Researcher: The target is cytochrome c from Pseudomonadota, possibly just one domain of it.

Target sequence: MALGALAAQALSSQAHADPAAGRKLVEEVCQQCHGLDGLALEADAPNLAGQNRSYLARQLWAFRAGERQDPKMSPSAVGLSDQDIIDVAEWYSSIDIAVKSPQ

Starting nanobody, numbered sequentially along the chain: QVQLVESGGGLVQAGGSLRLSCAASGRTYRIRVMGWFRQAPGKEREIVGAINSGGRSTYYADSVRGRVTISRDYAQNTVYLQMNSLKPEDTAVYYCAAGAGFSGLIGIDGGGEVYWGQGTQVTVSS

The predicted pose of the binder on its target:
């Protein structure tokens, strides 16, 4: 049965295959507003460090599709392929953060 | 390097239409998006719209939505801006741009440079 081969290939291609590509794309497209480290540099941009991968990917898909619109994010997303979105979401979601609870 | 050459600007009466063209040449393999920006006298440059290299995704600014269409001709590596129902407030210099991506912030340096054409004047008389 071909099920095992498709599953293995799908896992390999989706298994966070290219964090270096994600970083490069972040440097080119995202960092001026969100920071390379996901600590936002613009007042109206959210921090992205450590946010959930699926949430980040869904928002980028929504911007690209025109379902969510923003004059800064929508044009940033329009040029991203599905793989680009996966790679960028992996980069930001994989940033380790430390939480200090309020006392 | 990427070179962008705009054409198609000119004088048109309000309610009219105009089609701008932007031909790209050079090392275009890293271009993910092409688009149009405009700058009216005394105003900041603003995005008009963008199209990805595959042609499947487009963006239009609210100020022009419903009145403009961006399209591509891959054989000639050319992007077009069709503008209809033109208003005097559409008067501006229109610039073609290409790069890895756009934001509302233009001129940001990095590995993914944005390339600009020389600009073409569009004047809409009332």
């Amino acid at each position: 049965m071909a099920l095992g081969a498709l599953a293995a290939q799908a896992l390999s291609s989706q298994a966070h295959a290219d964090p270096a590509a994600g970083r490069k794309l972040v440097e080119e497209v995202c960092q001026q507003c969100h920071g390379l480290d996901g600590l936002a540099l613009e007042a109206d941009a959210p921090n992205l460090a450590g946010q959930n991968r699926s949430y980040l990917a869904r928002q980028l898909w929504a911007f690209r599709a025109g379902e969510r619109q923003d004059p800064k994010m929508s044009p940033s997303a329009v040029g991203l392929s599905d793989q680009d979105i996966i790679d960028v979401a992996e980069w930001y979601s994989s940033i380790d953060i430390a939480v200090k609870s309020p006392q | 390097q990427v070179q962008l050459v705009e054409s198609g600007g000119g004088l048109v009466q309000a309610g009219g239409s105009l089609r701008l063209s932007c031909a790209a040449s050079g090392r275009t393999y890293r271009i993910r998006v092409m688009g149009w920006f405009r700058q009216a006298p005394g105003k900041e440059r603003e995005i008009v719209g963008a199209i990805n290299s595959g042609g499947r995704s487009t963006y239009y600014a609210d100020s022009v939505r419903g009145r403009v269409t961006i399209s591509r001709d891959y054989a000639q590596n050319t992007v077009y801006l069709q503008m209809n129902s033109l208003k005097p407030e559409d008067t501006a210099v229109y610039y073609c741009a290409a790069g890895a991506g756009f934001s509302g912030l233009i001129g940001i340096d990095g590995g993914g440079e944005v390339y600009w054409g020389q600009g073409t004047q569009v004047t809409v008389s009332s």

Modeller: All the structures and binding effects here come from computation, not measurement.

Researcher: The first variant changes the binder's CDR3, with A to R at position 100 and D to G at position 109. What happens?

Modeller: A100 only grazes the target's E28 and V29, and D109 has no stable contact. The variant is predicted to improve binding and becomes the baseline. R100 lies against target L25 and V29 and forms a salt bridge with D84, while G109 brushes Q32. Arginine probably suits this spot because its long stem covers hydrophobic side chains while its tip reaches an acid, though removing D109 may also help.

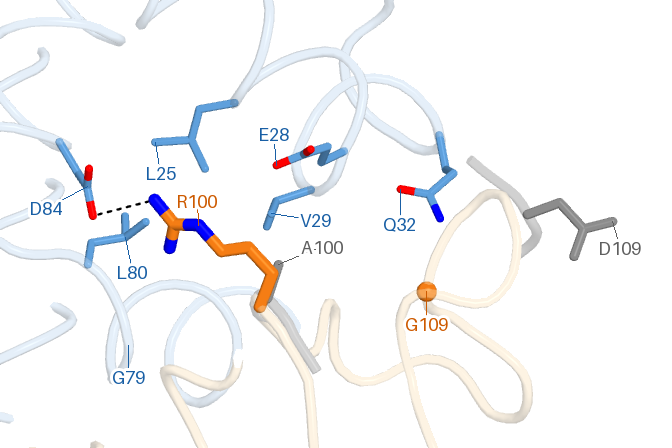
A to R at 100 and D to G at 109 near target L25, V29, Q32 and D84, with old side chains gray, new ones orange and target residues blue. Dashes in these pictures mark polar contacts in a single prediction; a bond that most other predictions lack is treated as absent in the text.

Researcher: What about I to G at both positions 106 and 108?

Modeller: In CDR3, I106 has no lasting contact and I108 just brushes the target's Q32. This ranks higher, and both glycines are carried forward. They add no contacts, and the binder's R32 loses its salt bridge to target D84, so the contacts don't explain the gain.

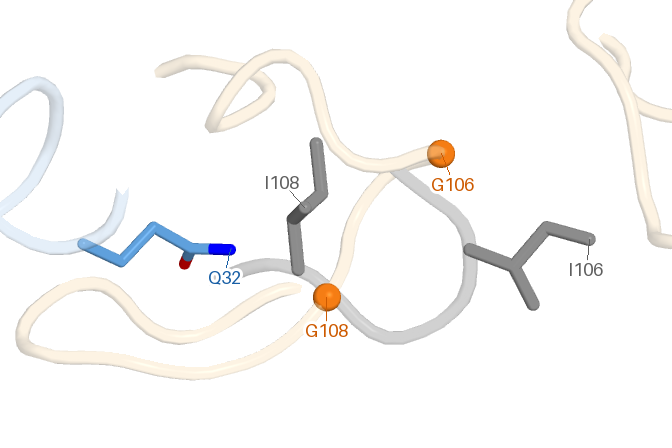
I to G at 106 and 108, with target Q32.

Researcher: Suppose we make R to T at position 32, V to A at 33 and L to I at 105.

Modeller: The binder's R32 and V33, in CDR1, rest on target G79 and V78 respectively, and L105 rests on K72. The variant is predicted to bind worse, so the baseline stays. T32 adds a hydrogen bond to the G79 backbone and I105 still meets K72, but A33 hardly reaches V78, and binder R100 leaves L25. Lost hydrophobic packing may outweigh the new hydrogen bonds.

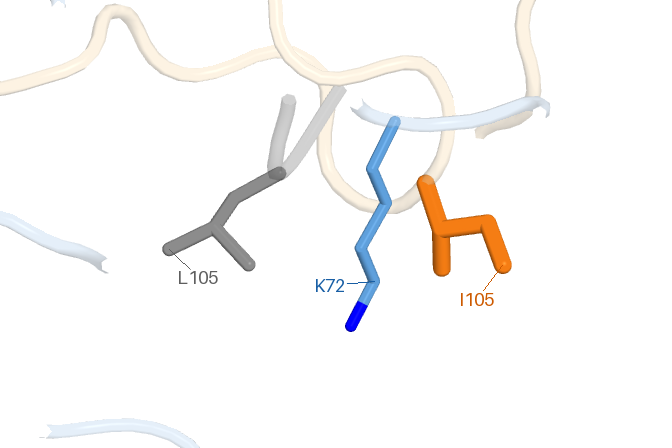
L to I at 105 beside target K72, with the old binder laid onto the new pose.

Researcher: And V to I at position 33, T to S at 58 and G to D at 104?

Modeller: V33 sits against the target's V78, which T58 in CDR2 only skims, and G104 lightly touches K72 and S76. This ranks far lower and is dropped. No reliable binding pose emerges, so there are no new contacts to read. Crowding at 33 or the acid at 104 could be responsible.

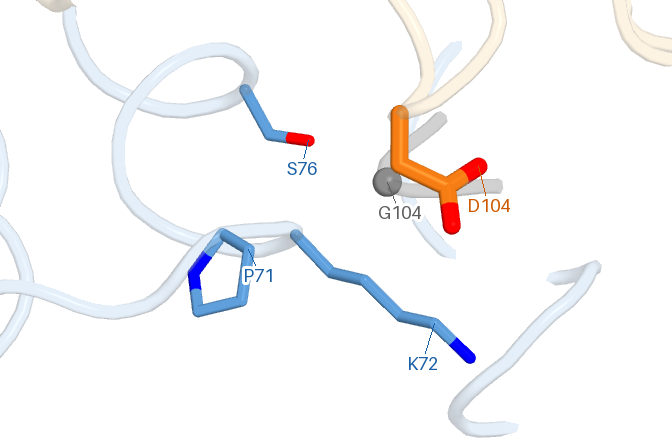
G to D at 104, with target P71, K72 and S76.

Researcher: How do G to K at position 110 and G to S at 111 fare?

Modeller: Both glycines hydrogen-bond through their backbones, G110 to the target's Q32 and G111 to the backbone of E27. Predicted binding is essentially unchanged, and the baseline stands. S111 packs against E27 and bonds to its backbone, but K110 only grazes Q32, and binder G112 loses its backbone bond to E28. Gains and losses may cancel.

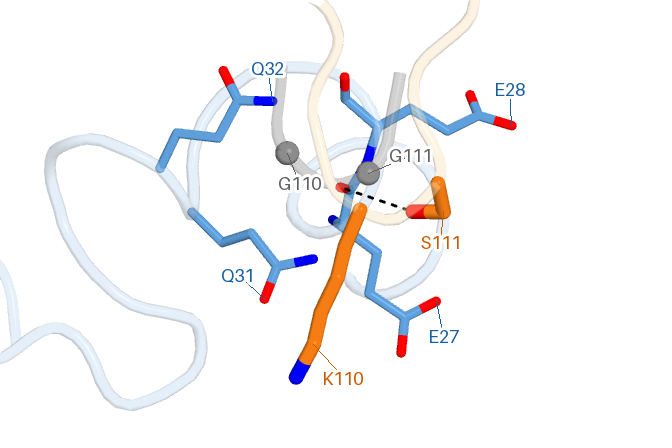
G to K at 110 and G to S at 111, near target E27, E28 and Q32.

Researcher: What about S to A at position 57 with G to A at 111?

Modeller: S57, in CDR2, brushes the target's R64 and V78, and G111 has its backbone bond to E27. The variant ranks about level and isn't kept. Both alanines preserve those contacts, which suggests that neither the hydroxyl at 57 nor glycine's flexibility at 111 matters much here.

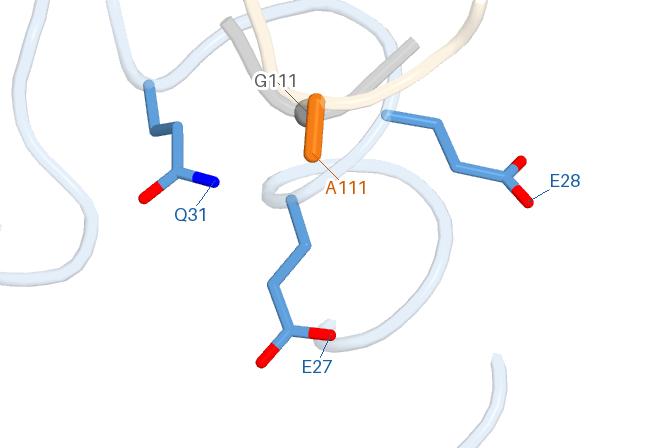
G to A at 111, with target E27, E28 and Q31.

Researcher: Next, G to V at position 106 and G to S at 112?

Modeller: G106 makes no steady contact, while G112 bonds backbone to backbone with the target's E28. The pair is predicted to impair binding and is set aside. V106 finds no partner, and S112 keeps the bond and packs against E28. Binder S103 gains contact with V29, but binder R30 loses its salt bridge to E28, which may be the cost.

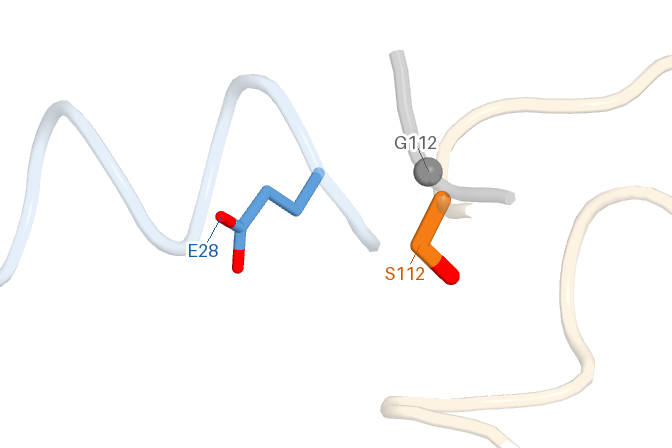
G to S at 112 beside target E28.

Researcher: Take N to Q at position 52, G to E at 104 and L to H at 105.

Modeller: N52, in CDR2, lies on the target's V78, G104 skims K72 and S76, and L105 leans on K72. This one ranks lower, leaving the baseline in place. Q52 reaches further, to G79 and the L80 backbone, and E104 meets P71, but H105 has no stable contact. Binder R100 shifts from L25 and D84 to E28, while binder R32 takes over D84. That rearrangement may cost more than the new contacts return.

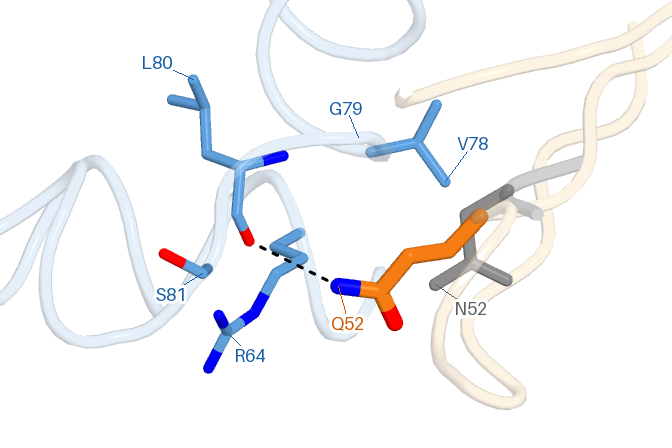
N to Q at 52, near target V78, G79 and L80.

Researcher: What do R to S at position 100 and G to F at 110 do?

Modeller: R100 covers the target's L25 and pairs with D84, and the G110 backbone bonds to Q32. The variant is predicted to bind far worse and is discarded. S100 barely reaches E28, and F110 only brushes E28 and Q32. Binder R32 picks up D84, apparently without making up for the lost arginine, though the phenylalanine may share the blame.

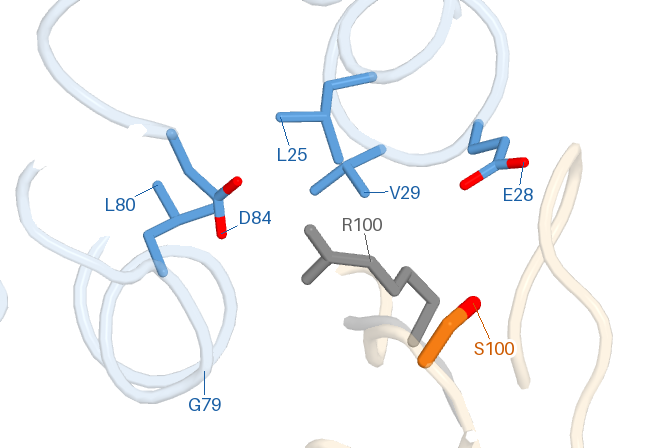
R to S at 100, with target L25, E28, V29 and D84.

Researcher: And G to S at position 104 with G to Q at 109?

Modeller: G104 is in slight contact with the target's K72 and S76, and G109 with Q32. These replacements rank lower and aren't retained. The Q109 backbone bonds to Q32, and S104 settles against K72 while binder L105 loses its hold there. Trading a leucine's packing for a serine's may be a poor exchange.

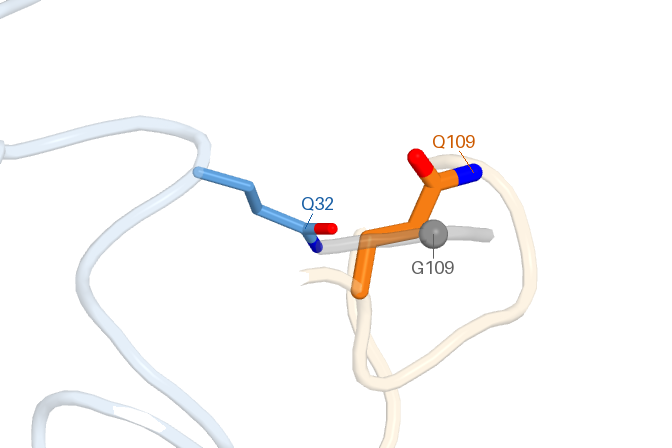
G to Q at 109 beside target Q32.

Researcher: In CDR2, what about T to G at position 58 and Y to F at 59?

Modeller: T58 grazes the target's V78, and Y59 lies against S74 and P75. Predicted binding hardly moves, so the baseline remains. G58 still grazes V78, F59 keeps both contacts and adds P71, and binder R32 regains D84. The ring at 59 seems to matter more than its hydroxyl, as fits packing against proline.

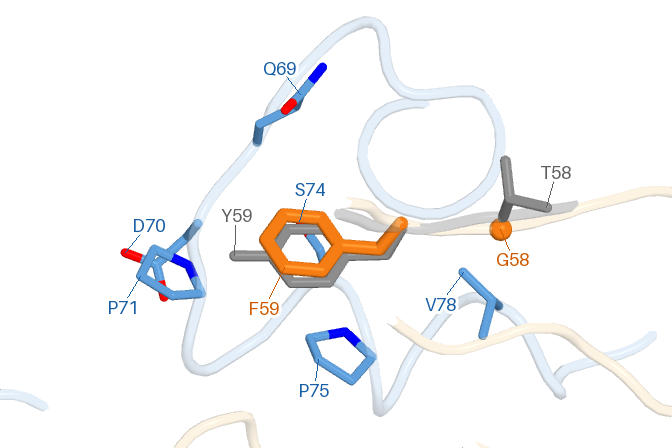
T to G at 58 and Y to F at 59, near target P71, S74, P75 and V78.

Researcher: How about F to L at position 102 and G to Y at 104?

Modeller: F102 bonds through its backbone to the target's S76, and G104 skims K72 and S76. The variant is predicted to bind better and becomes the new baseline. L102 keeps the bond and also packs against P75, whereas Y104 merely brushes Q32. Elsewhere, binder A50 now meets P75, and I47 and Y59 meet P71. Leucine may let the binder sit closer around these prolines, although the two replacements aren't tested separately.

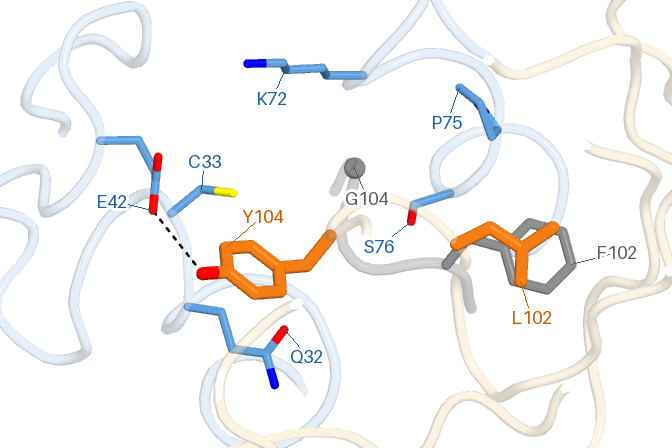
F to L at 102 and G to Y at 104, near target Q32, K72, P75 and S76.

Researcher: From there, R to S at position 100 and Y to H at 104?

Modeller: R100 spans the target's L25, V29 and D84, and Y104 lightly touches Q32. This is predicted to impair binding, and neither replacement stays. H104 packs against K72 and binder R32 gains E28 and G79, but S100 only grazes E28 and V29. Binder V33 and L102 also lose their packing on V78 and P75. Serine again looks too short to stand in for arginine.

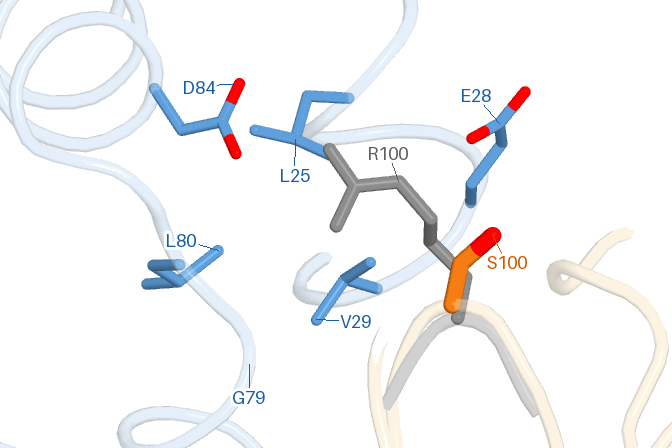
R to S at 100, with target L25, E28, V29 and D84.

Researcher: What of T to I at position 58, Y to N at 104 and G to S at 111?

Modeller: All three old residues make only glancing contacts with the target: T58 with V78, Y104 with Q32, and G111 with E27, E28 and Q31. The variant ranks higher and takes over as the baseline. I58 still skims V78, N104 has no steady contact, and S111 brushes E28. These contacts offer no explanation, though they suggest the tyrosine ring is dispensable.

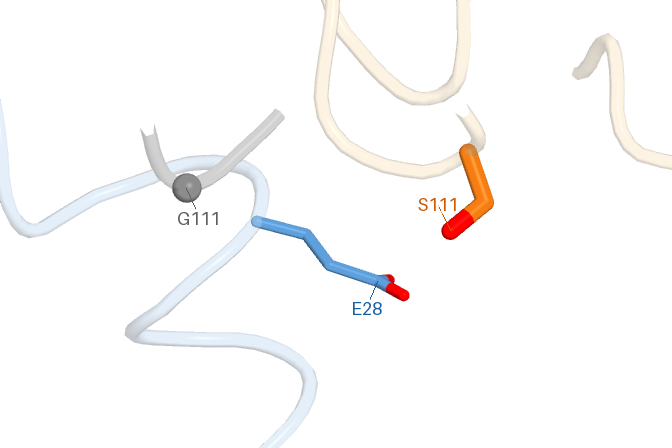
G to S at 111 near target E28, with the old binder laid onto the new pose.

Researcher: Then I to Y at position 51 and R to H at 100?

Modeller: I51, in CDR2, hardly touches the target's V78, while R100 holds L25, V29 and D84. The variant ranks far lower and is rejected. It has no dependable pose. Histidine is shorter than arginine and mostly uncharged, so it probably can't keep the salt bridge, and a tyrosine at 51 might also distort CDR2.

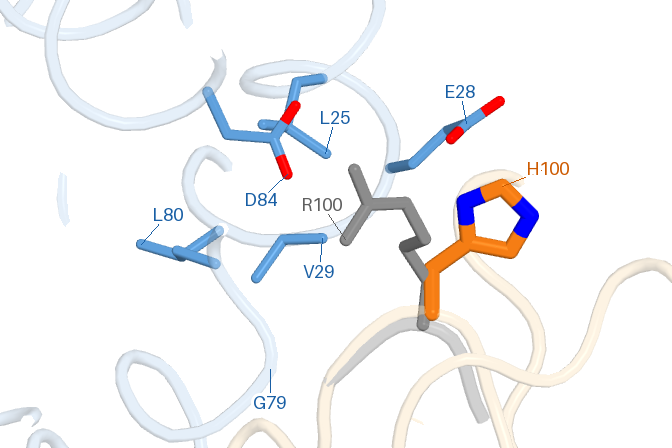
R to H at 100, with target L25, V29 and D84.

Researcher: What happens with A to H at position 50 and S to F at 57?

Modeller: These small CDR2 residues fit against a target helix, A50 on P75 and S57 on V78. The pair is predicted to impair binding severely, so the baseline holds. Again no pose is trustworthy. One or both rings may be too large for such closely packed positions.

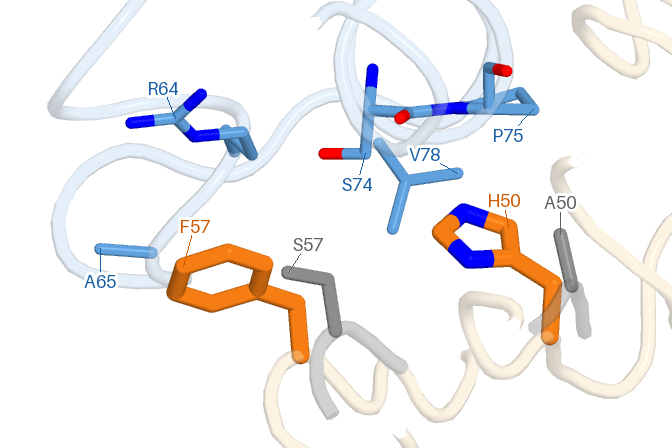
A to H at 50 and S to F at 57, near target P75 and V78.

Researcher: And G to S at position 101 with G to N at 112?

Modeller: G101 just touches the target's V29 and S76, and G112 just touches E28. The result is predicted to bind much worse and isn't kept. S101 presses against V29 and N112 against E28, but binder I47 and Y59 lose P71, and A50 loses P75. The added side chains may tilt the binder away from the prolines.

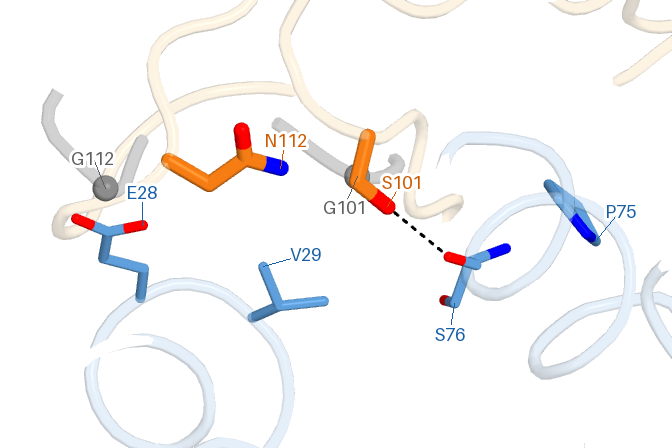
G to S at 101 and G to N at 112, near target E28, V29 and S76.

Researcher: What about R to M at position 30 and G to L at 112?

Modeller: R30, in CDR1, forms a salt bridge with the target's E28, which G112 grazes. The variant ranks about the same and isn't adopted. M30 has no stable contact, and binder R100 leaves L25. However, L112 packs against V29 and its backbone bonds to Q32, as does binder S103. These gains may offset the losses, so position 112 can evidently take a large side chain in some settings.

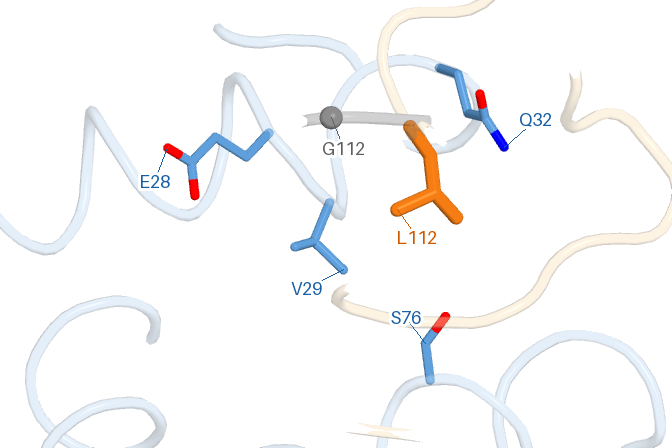
G to L at 112 near target E28, V29 and Q32, with the old binder laid onto the new pose.

Researcher: Which design is best overall?

Modeller: The current baseline, which carries I58, R100, L102, N104, G106, G108, G109 and S111. It ranks far higher than the start, and its interface is predicted with confidence.

Its sequence: QVQLVESGGGLVQAGGSLRLSCAASGRTYRIRVMGWFRQAPGKEREIVGAINSGGRSIYYADSVRGRVTISRDYAQNTVYLQMNSLKPEDTAVYYCAAGRGLSNLGGGGGSGEVYWGQGTQVTVSS

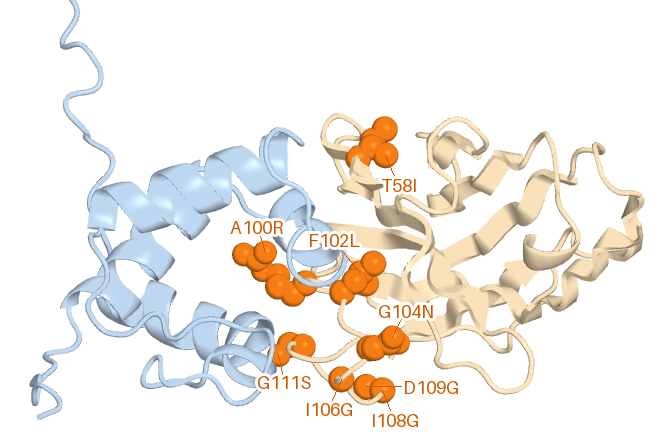
The final complex, with the target pale blue, the binder pale orange and side chains that differ from the start as orange spheres.

Researcher: So what does this target want from a binder?

Modeller: The predictions favor close packing on two patches. At the target's L25, V29 and D84, they favor a long, positive side chain at binder position 100. Every variant that removes this arginine ranks lower, though each carries a second replacement.

Around the target's P71, P75 and V78, they favor snug, mostly hydrophobic contacts from the binder's V33, I47, A50, an aromatic ring at 59, and L102. Small S57 also rests on V78, while N52 bonds to the V78 backbone and the L102 backbone bonds to S76. Further contacts come from binder R65 to target Q69, L105 to Q32 and E42, and R30 to E28, a salt bridge whose loss can apparently be offset.

In the binder's CDR3, the predictions favor keeping glycine at 101, 106, 108 and 109, while 111 tolerates alanine or serine. They argue against rings at 50 and 57 together, and less firmly against resizing V33 or placing an acid at 104. Above all, they disfavor new contacts that come at the expense of the hold on L25 and D84 or the packing around the prolines.